# Mutations in a minibinder against a carrier domain-containing protein

The target was a carrier domain-containing protein from Pseudomonadota, possibly a single domain of it.

Target sequence: MSSTAQPPIPASGDASEQSPIEKELAVLLVNALNLEVAPEDIVPTDPLYGEGLGLDSIDILEVALEVSRRYGFQLRSDDERNQQIFQSLRTLATHVAEHRVAT

Starting binder sequence: PPPLSIEEAREARMEYYEDIVIRVLRGELSPERDPEVREIVEWYFYAQGLDPKEFLRRAALAQ

Modelled complex:
Amino acid sequence: MSSTAQPPIPASGDASEQSPIEKELAVLLVNALNLEVAPEDIVPTDPLYGEGLGLDSIDILEVALEVSRRYGFQLRSDDERNQQIFQSLRTLATHVAEHRVAT
Amino acid sequence: PPPLSIEEAREARMEYYEDIVIRVLRGELSPERDPEVREIVEWYFYAQGLDPKEFLRRAALAQ
């Protein structure tokens, strides 16, 4: 086992580990949607739709409104990247981190 | 009585947002004056696979 002298910077490369923003969003999802999963059990790279969390378009509506309110920017319904943005907890968190109010 | 299922909770949310859209149709809520109402309408239509622009244009003319 080789070791590096430098600790890795946690990023989107850790598939099962939630970053701080991902932890916040996981709680938001569970509370906004009445999910039965514990927030810490949401795998960041799992799809939000289908066999992942099983969300549908009404769920995405609720999430979009809550994220916009919580993080101080507008998730736009006409954004052509919405399929990518709402693909997983991680992709949503990446978008939020890039667009939340810069302070 | 048993707690709401996930699907029952979804239906209740759908009814809530649908009621807001109906109130816009009745002139009781204004997407032009209330950005939150506008966002709800836009996401409601998006969730249905529909374009909200004509609805919003008509709602603005009814004001």

All structures and all effects on binding were computed rather than measured.

## The two binder helices and the loop between them

Trial 1 changed the binder's second helix, with E to K at position 39 and E to Q at position 42. E39 had packed against and hydrogen-bonded to target Q74, while E42 had only grazed target S77. The pair was expected to weaken the complex, and the starting design remained the running best. The variant could not be placed reliably on the target, so no contacts explained the result.

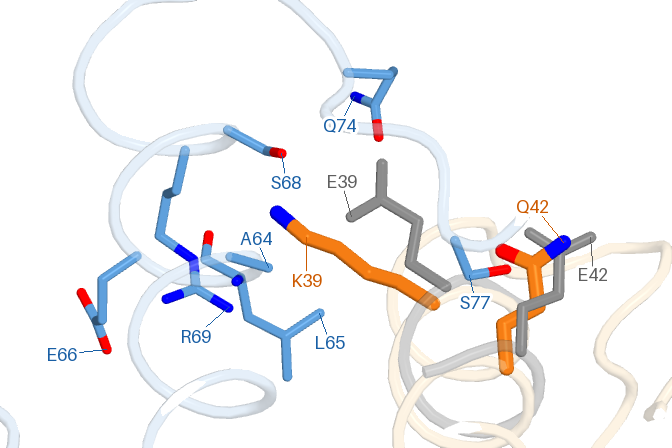
E to K at position 39 and E to Q at position 42, overlaid on the earlier pose, with old side chains gray, new ones orange and target residues, including Q74 and S77, blue. Here and below, any dashes link polar atoms that lie close in one sampled model; the text follows the consensus of the predictions, so the two can differ.

Trial 2 made Y to W at position 17 in the first helix, where the tyrosine had touched target L61 and L65 and hydrogen-bonded to target E62. In the prediction, the variant seemed to bind less strongly than the running best, and it was dropped. No dependable binding geometry emerged. The larger ring may have fitted poorly.

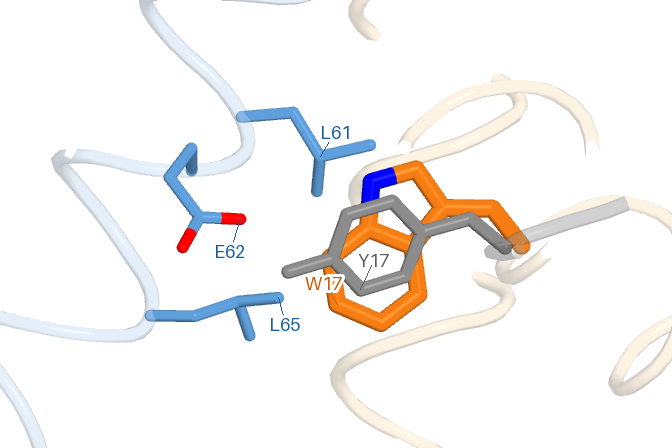
Y to W at position 17, with target L61, E62 and L65.

Trial 3 combined M to K at position 14 with E to F at position 39. M14 had rested on target I58, and E39 on target Q74. For binding, the pair was predicted to be beneficial, and it became the running best. K14 scarcely reached target I58, but F39 lay against target A64, L65, S68 and Q74. Binder E36 also gained contact with target L65, and binder Y44 with target I58. An aromatic ring covering a partly nonpolar patch was a plausible reason, although neither mutation was tested alone.

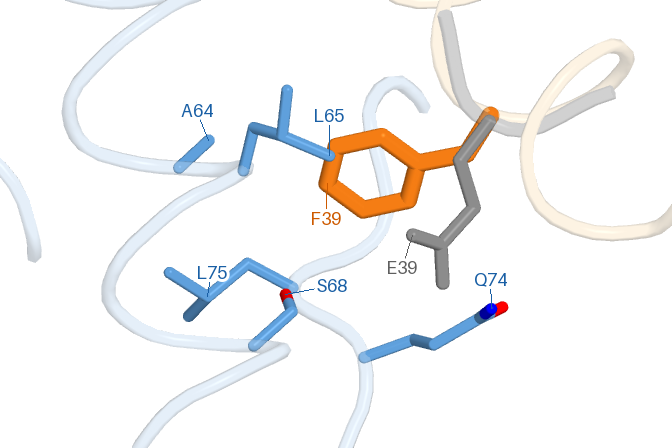
E to F at position 39, with target A64, L65, S68, Q74 and L75.

Trial 4 made P to V at position 31, a loop site without lasting target contact. The mutation was expected to leave the complex essentially unchanged and was not kept. Valine also stayed clear of the target, which probably explained the tolerance.

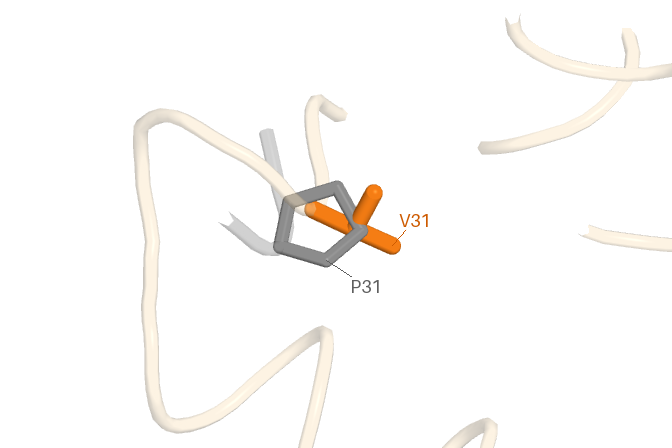
P to V at position 31, with no target residue near enough to draw.

Trial 5 paired I to A at position 6 with K to R at position 14. I6 had packed against target L35, and K14 had brushed target I58. As modelled, the variant seemed to bind more strongly than the running best, and both mutations were carried forward. A6 only skimmed target residues L33 to E36. R14 formed a salt bridge with target D56 and leaned on target I58, which binder R10 now touched too. Arginine may have suited a site with an acid beside a nonpolar residue, but the two mutations' effects were not separated.

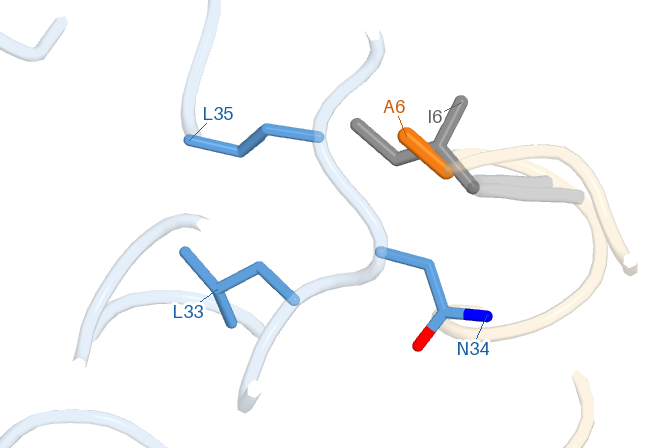
I to A at position 6, with target L33, N34 and L35.

## Along the target helix from S57 to R69

Trial 6 made Y to W at position 46, where the tyrosine had contacted target S77 and N82. The mutation was computed to benefit binding and joined the running best. W46 kept target S77 and reached target S57 and I60 in place of N82. The larger indole probably bridged the target's loop and helix, covering the nonpolar I60.

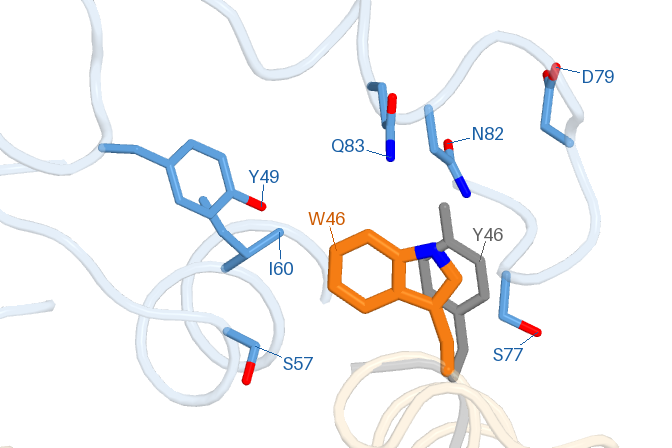
Y to W at position 46, with target residues including S57, I60, S77 and N82.

Trial 7 made E to D at position 36. The glutamate had touched target L65 and formed a salt bridge with target R69. The complex was expected to be about as stable as before, and E36 was retained. The shorter aspartate held neither contact, suggesting that they contributed little.

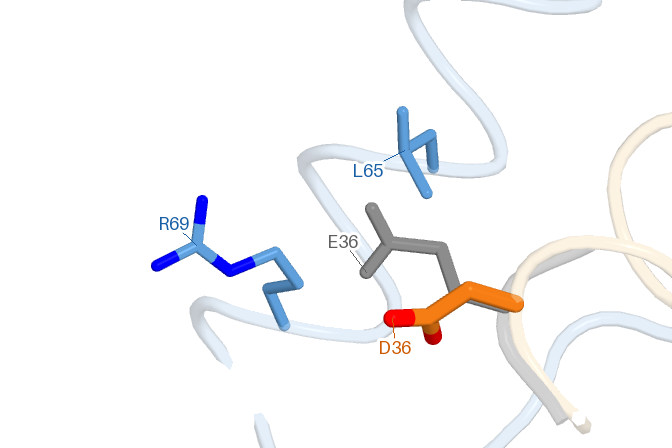
E to D at position 36, with target L65 and R69.

Trial 8 made Y to L at position 17, where the tyrosine now lay on target I58 and L61 and still hydrogen-bonded to target E62. The variant was predicted to bind far less strongly than the running best and was discarded. L17 touched only target L61. Binder Y44 lost target I58 and L61, and binder R10 lost its hydrogen bond to the backbone of target G54. The cost may therefore have involved disturbed packing beyond position 17.

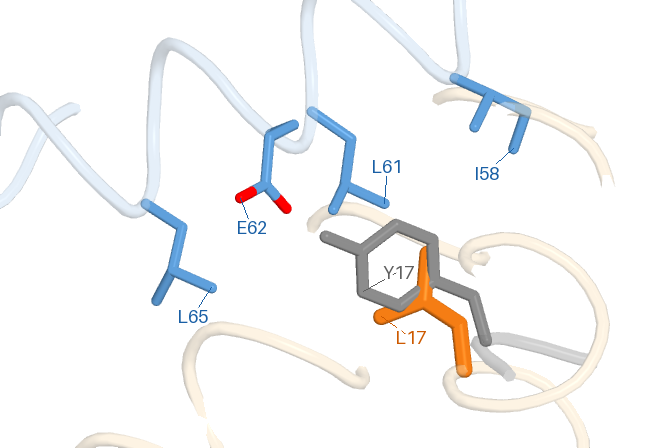
Y to L at position 17, with target I58, L61, E62 and L65.

Trial 9 made W to L at position 46, replacing the ring that had spanned target S57, I60 and S77. For binding, this was predicted to be harmful, so W46 stayed. Leucine retained only target S77 and was presumably too small to reach the helix as well.

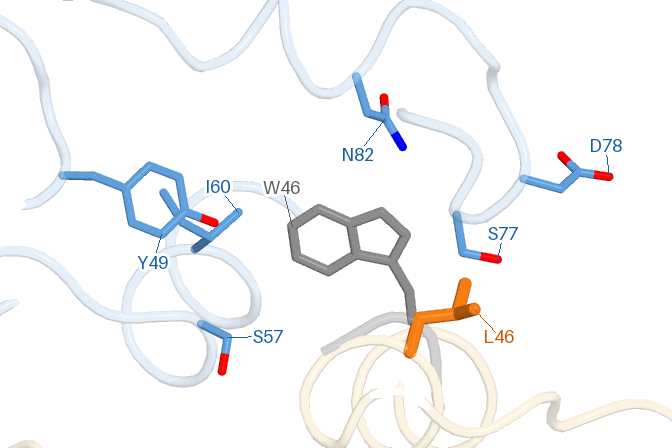
W to L at position 46, with target residues including S57, I60 and S77.

## Charged and polar positions

Trial 10 made R to Q at position 13. The arginine had formed a salt bridge with target D59, hydrogen-bonded to the backbone of target A32, and packed against target L33 and E62. The mutation was expected to weaken the complex greatly and was rejected. Q13 kept only target E62. Binder R10 lost its bonds to target G54 and D56, and binder L4 its backbone hydrogen bond to target N34. A long, positive side chain probably anchored this end of the helix on the acidic patch.

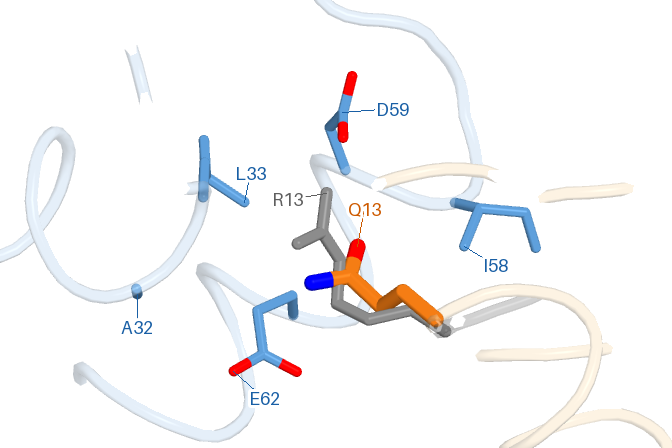
R to Q at position 13, with target A32, L33, I58, D59 and E62.

Trial 11 made E to T at position 42, which had only glancing contact with target S77. The modelled variant seemed to bind about as strongly as the running best and was not adopted. Threonine touched target S77 just as lightly, as befitted a peripheral site.

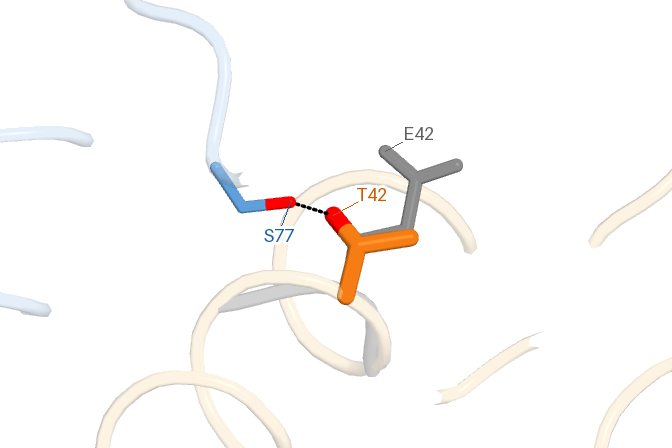
E to T at position 42, with target S77.

Trial 12 combined Y to A at position 17 with E to D at position 36. Y17 had engaged target I58, L61 and E62, and binder E36 had engaged target L65 and R69. For binding, the pair was predicted to be largely inconsequential, and the running best stood. A17 hardly reached target L61, and D36 made no persistent contact. These lost contacts did not explain why alanine was tolerated when leucine was not, although binder Y44 kept its packing this time.

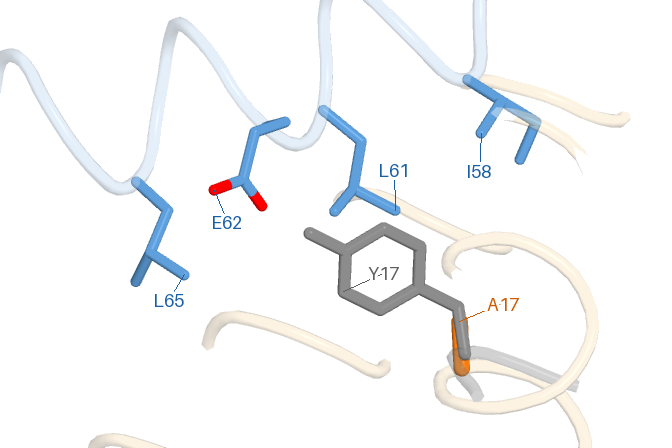
Y to A at position 17, with target I58, L61, E62 and L65.

## Around target I58, L61 and S77

Trial 13 made W to Q at position 43 and Y to N at position 44. W43 had sat among target L61, A64, L75, R76, S77 and F86, hydrogen-bonding to the L75 backbone, and Y44 had covered target I58 and L61. The pair was expected to weaken the complex and was not kept. Q43 touched only target L61, and N44 had no stable partner. Binder F39 shifted from target S68 and Q74 to L75 and R76, binder Y17 gained target L65, and binder R10 lost its bond to target G54. Smaller polar side chains probably left nonpolar surface uncovered, with each mutation's share unknown.

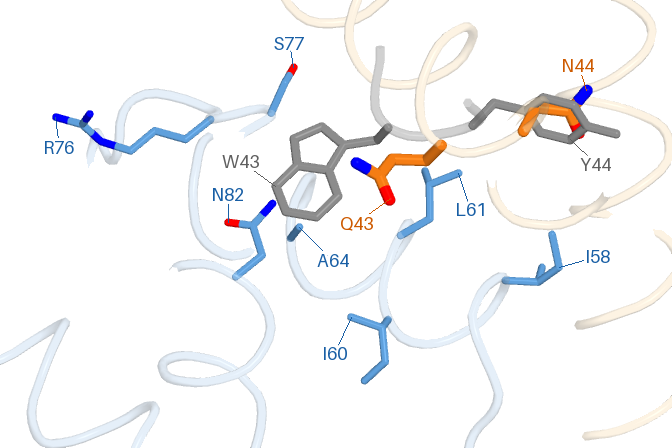
W to Q at position 43 and Y to N at position 44, with target residues including I58, L61, A64 and R76.

Trial 14 paired E to R at position 15 with W to Y at position 46. E15 had made no lasting target contact, whereas W46 had touched target S57, I60 and S77. The variant was computed to bind less strongly than the running best and was set aside. R15 remained out of contact, and Y46 met only target S77 and D78. Loss of the indole was the likelier cause, given trial 6, though an effect of the charge reversal was not excluded.

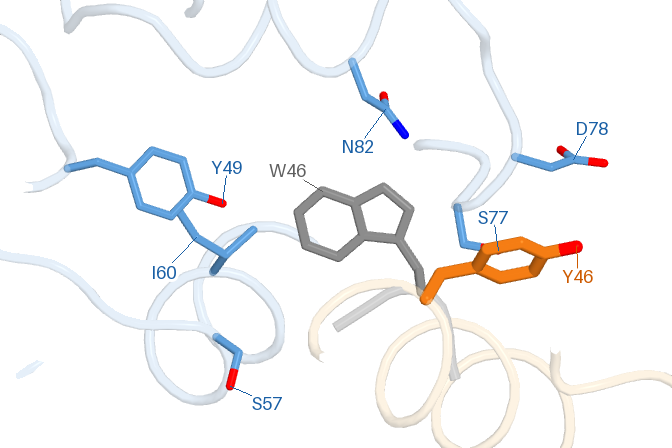
W to Y at position 46, with target residues including S57, I60, S77 and D78.

Trial 15 made Y to Q at position 17, again replacing the ring beside target I58, L61 and E62. For binding, this was predicted to be very harmful, and Y17 remained. Q17 contacted only target L61. As with leucine, binder Y44 lost its packing and binder R10 its bond to target G54. Because the alanine variant had been tolerated, these indirect changes seemed a better explanation than loss of the tyrosine's hydrogen bond.

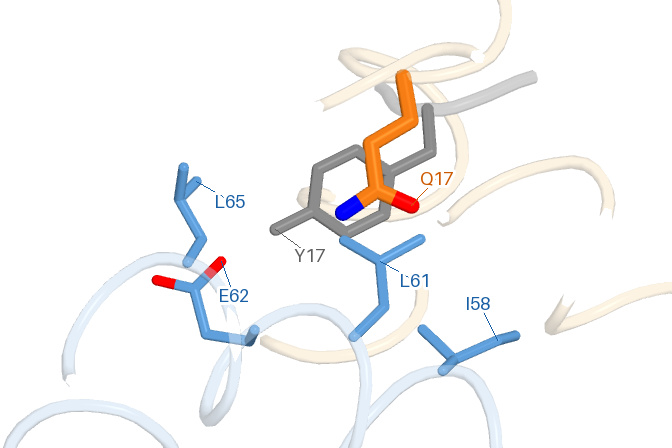
Y to Q at position 17, with target I58, L61, E62 and L65.

Trial 16 combined R to F at position 14 with A to N at position 47. In the running best, R14 had a steady contact only with target I58, and A47 sat against target S57, hydrogen-bonding to it through the backbone. The pair was expected to weaken the complex severely and was dropped. F14 still touched target I58, and N47 touched target S57 without the hydrogen bond. Binder F39, W43 and Y44 lost target S68, L75 and I58, respectively, while binder Y17, E42 and W43 gained target L65, S77 and I60. Asparagine may have crowded a close approach and shifted the second helix, but F14 could also have contributed.

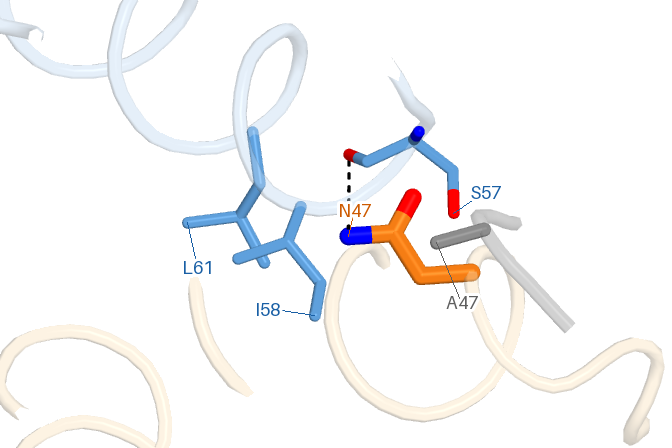
A to N at position 47, with target S57, I58 and L61.

Trial 17 made R to I at position 14, where the arginine had leaned on target I58. In the prediction, the variant seemed to bind more strongly than the running best, which it replaced. I14 packed against target I58, and binder A47 now did too. Binder L4 lost its bond to target N34, and binder R10 lost its bond to target G54 and its packing against target D59. A compact, branched hydrophobic side chain may have matched I58 well enough to outweigh those losses.

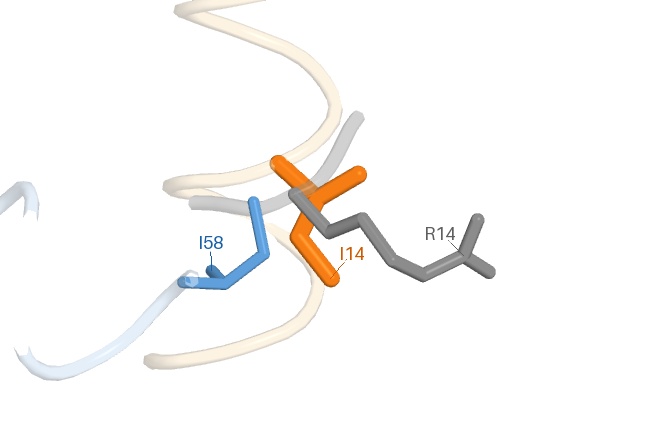
R to I at position 14, with target I58.

Trial 18 made Y to D at position 44, whose ring had covered target I58 and L61. For binding, the mutation was predicted to be highly damaging, and Y44 was kept. No reliable pose was obtained, though placing a charge against two nonpolar side chains was a plausible cause.

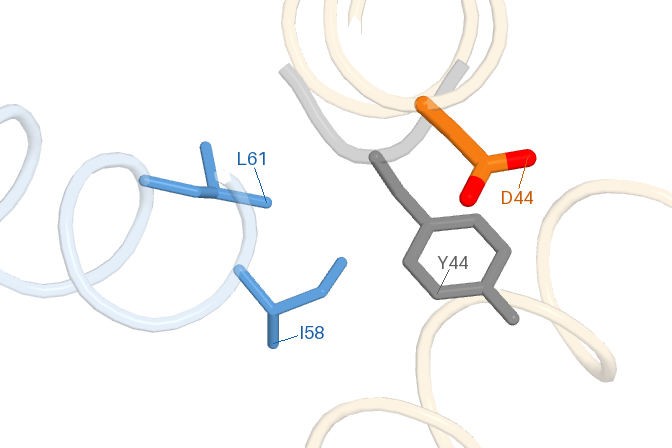
Y to D at position 44, with target I58 and L61.

## The interface as a whole

The best design came from trial 17. It carried I to A at position 6, M to I at position 14, E to F at position 39 and Y to W at position 46. It was predicted to bind far better than the starting design, with a confidently modelled interface.

Final binder sequence: PPPLSAEEAREARIEYYEDIVIRVLRGELSPERDPEVRFIVEWYFWAQGLDPKEFLRRAALAQ

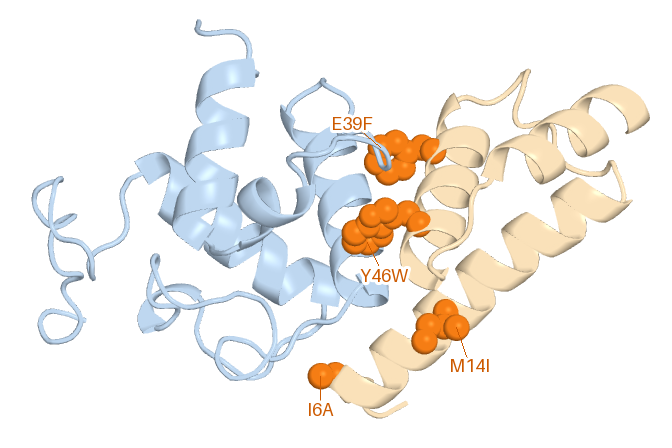
The final complex, with the target pale blue, the binder pale orange and the side chains that differ from the start as orange spheres.

On the binder's first helix, the predictions favored positive charge facing target D56 and D59, supplied by R10 and R13, and isoleucine at position 14 against target I58. Tyrosine suited position 17, although a variant with alanine there was tolerated.

On the second helix, they favored an aromatic face: F39 over target A64 and L65, W43 between the target's helix and its L75 to S77 loop, Y44 on target I58 and L61, and W46 reaching target I60. A small A47 completed this face. The evidence for positions 39, 43 and 47 came only from paired mutations. Binder positions 31, 36 and 42 accepted the single substitutions tried.

The predictions argued against glutamine in place of binder R13, against leucine, glutamine or tryptophan at position 17, against an acid at position 44, and against smaller side chains at position 46. Less certainly, they also disfavored lysine at position 39, glutamine at position 43 and asparagine at position 47.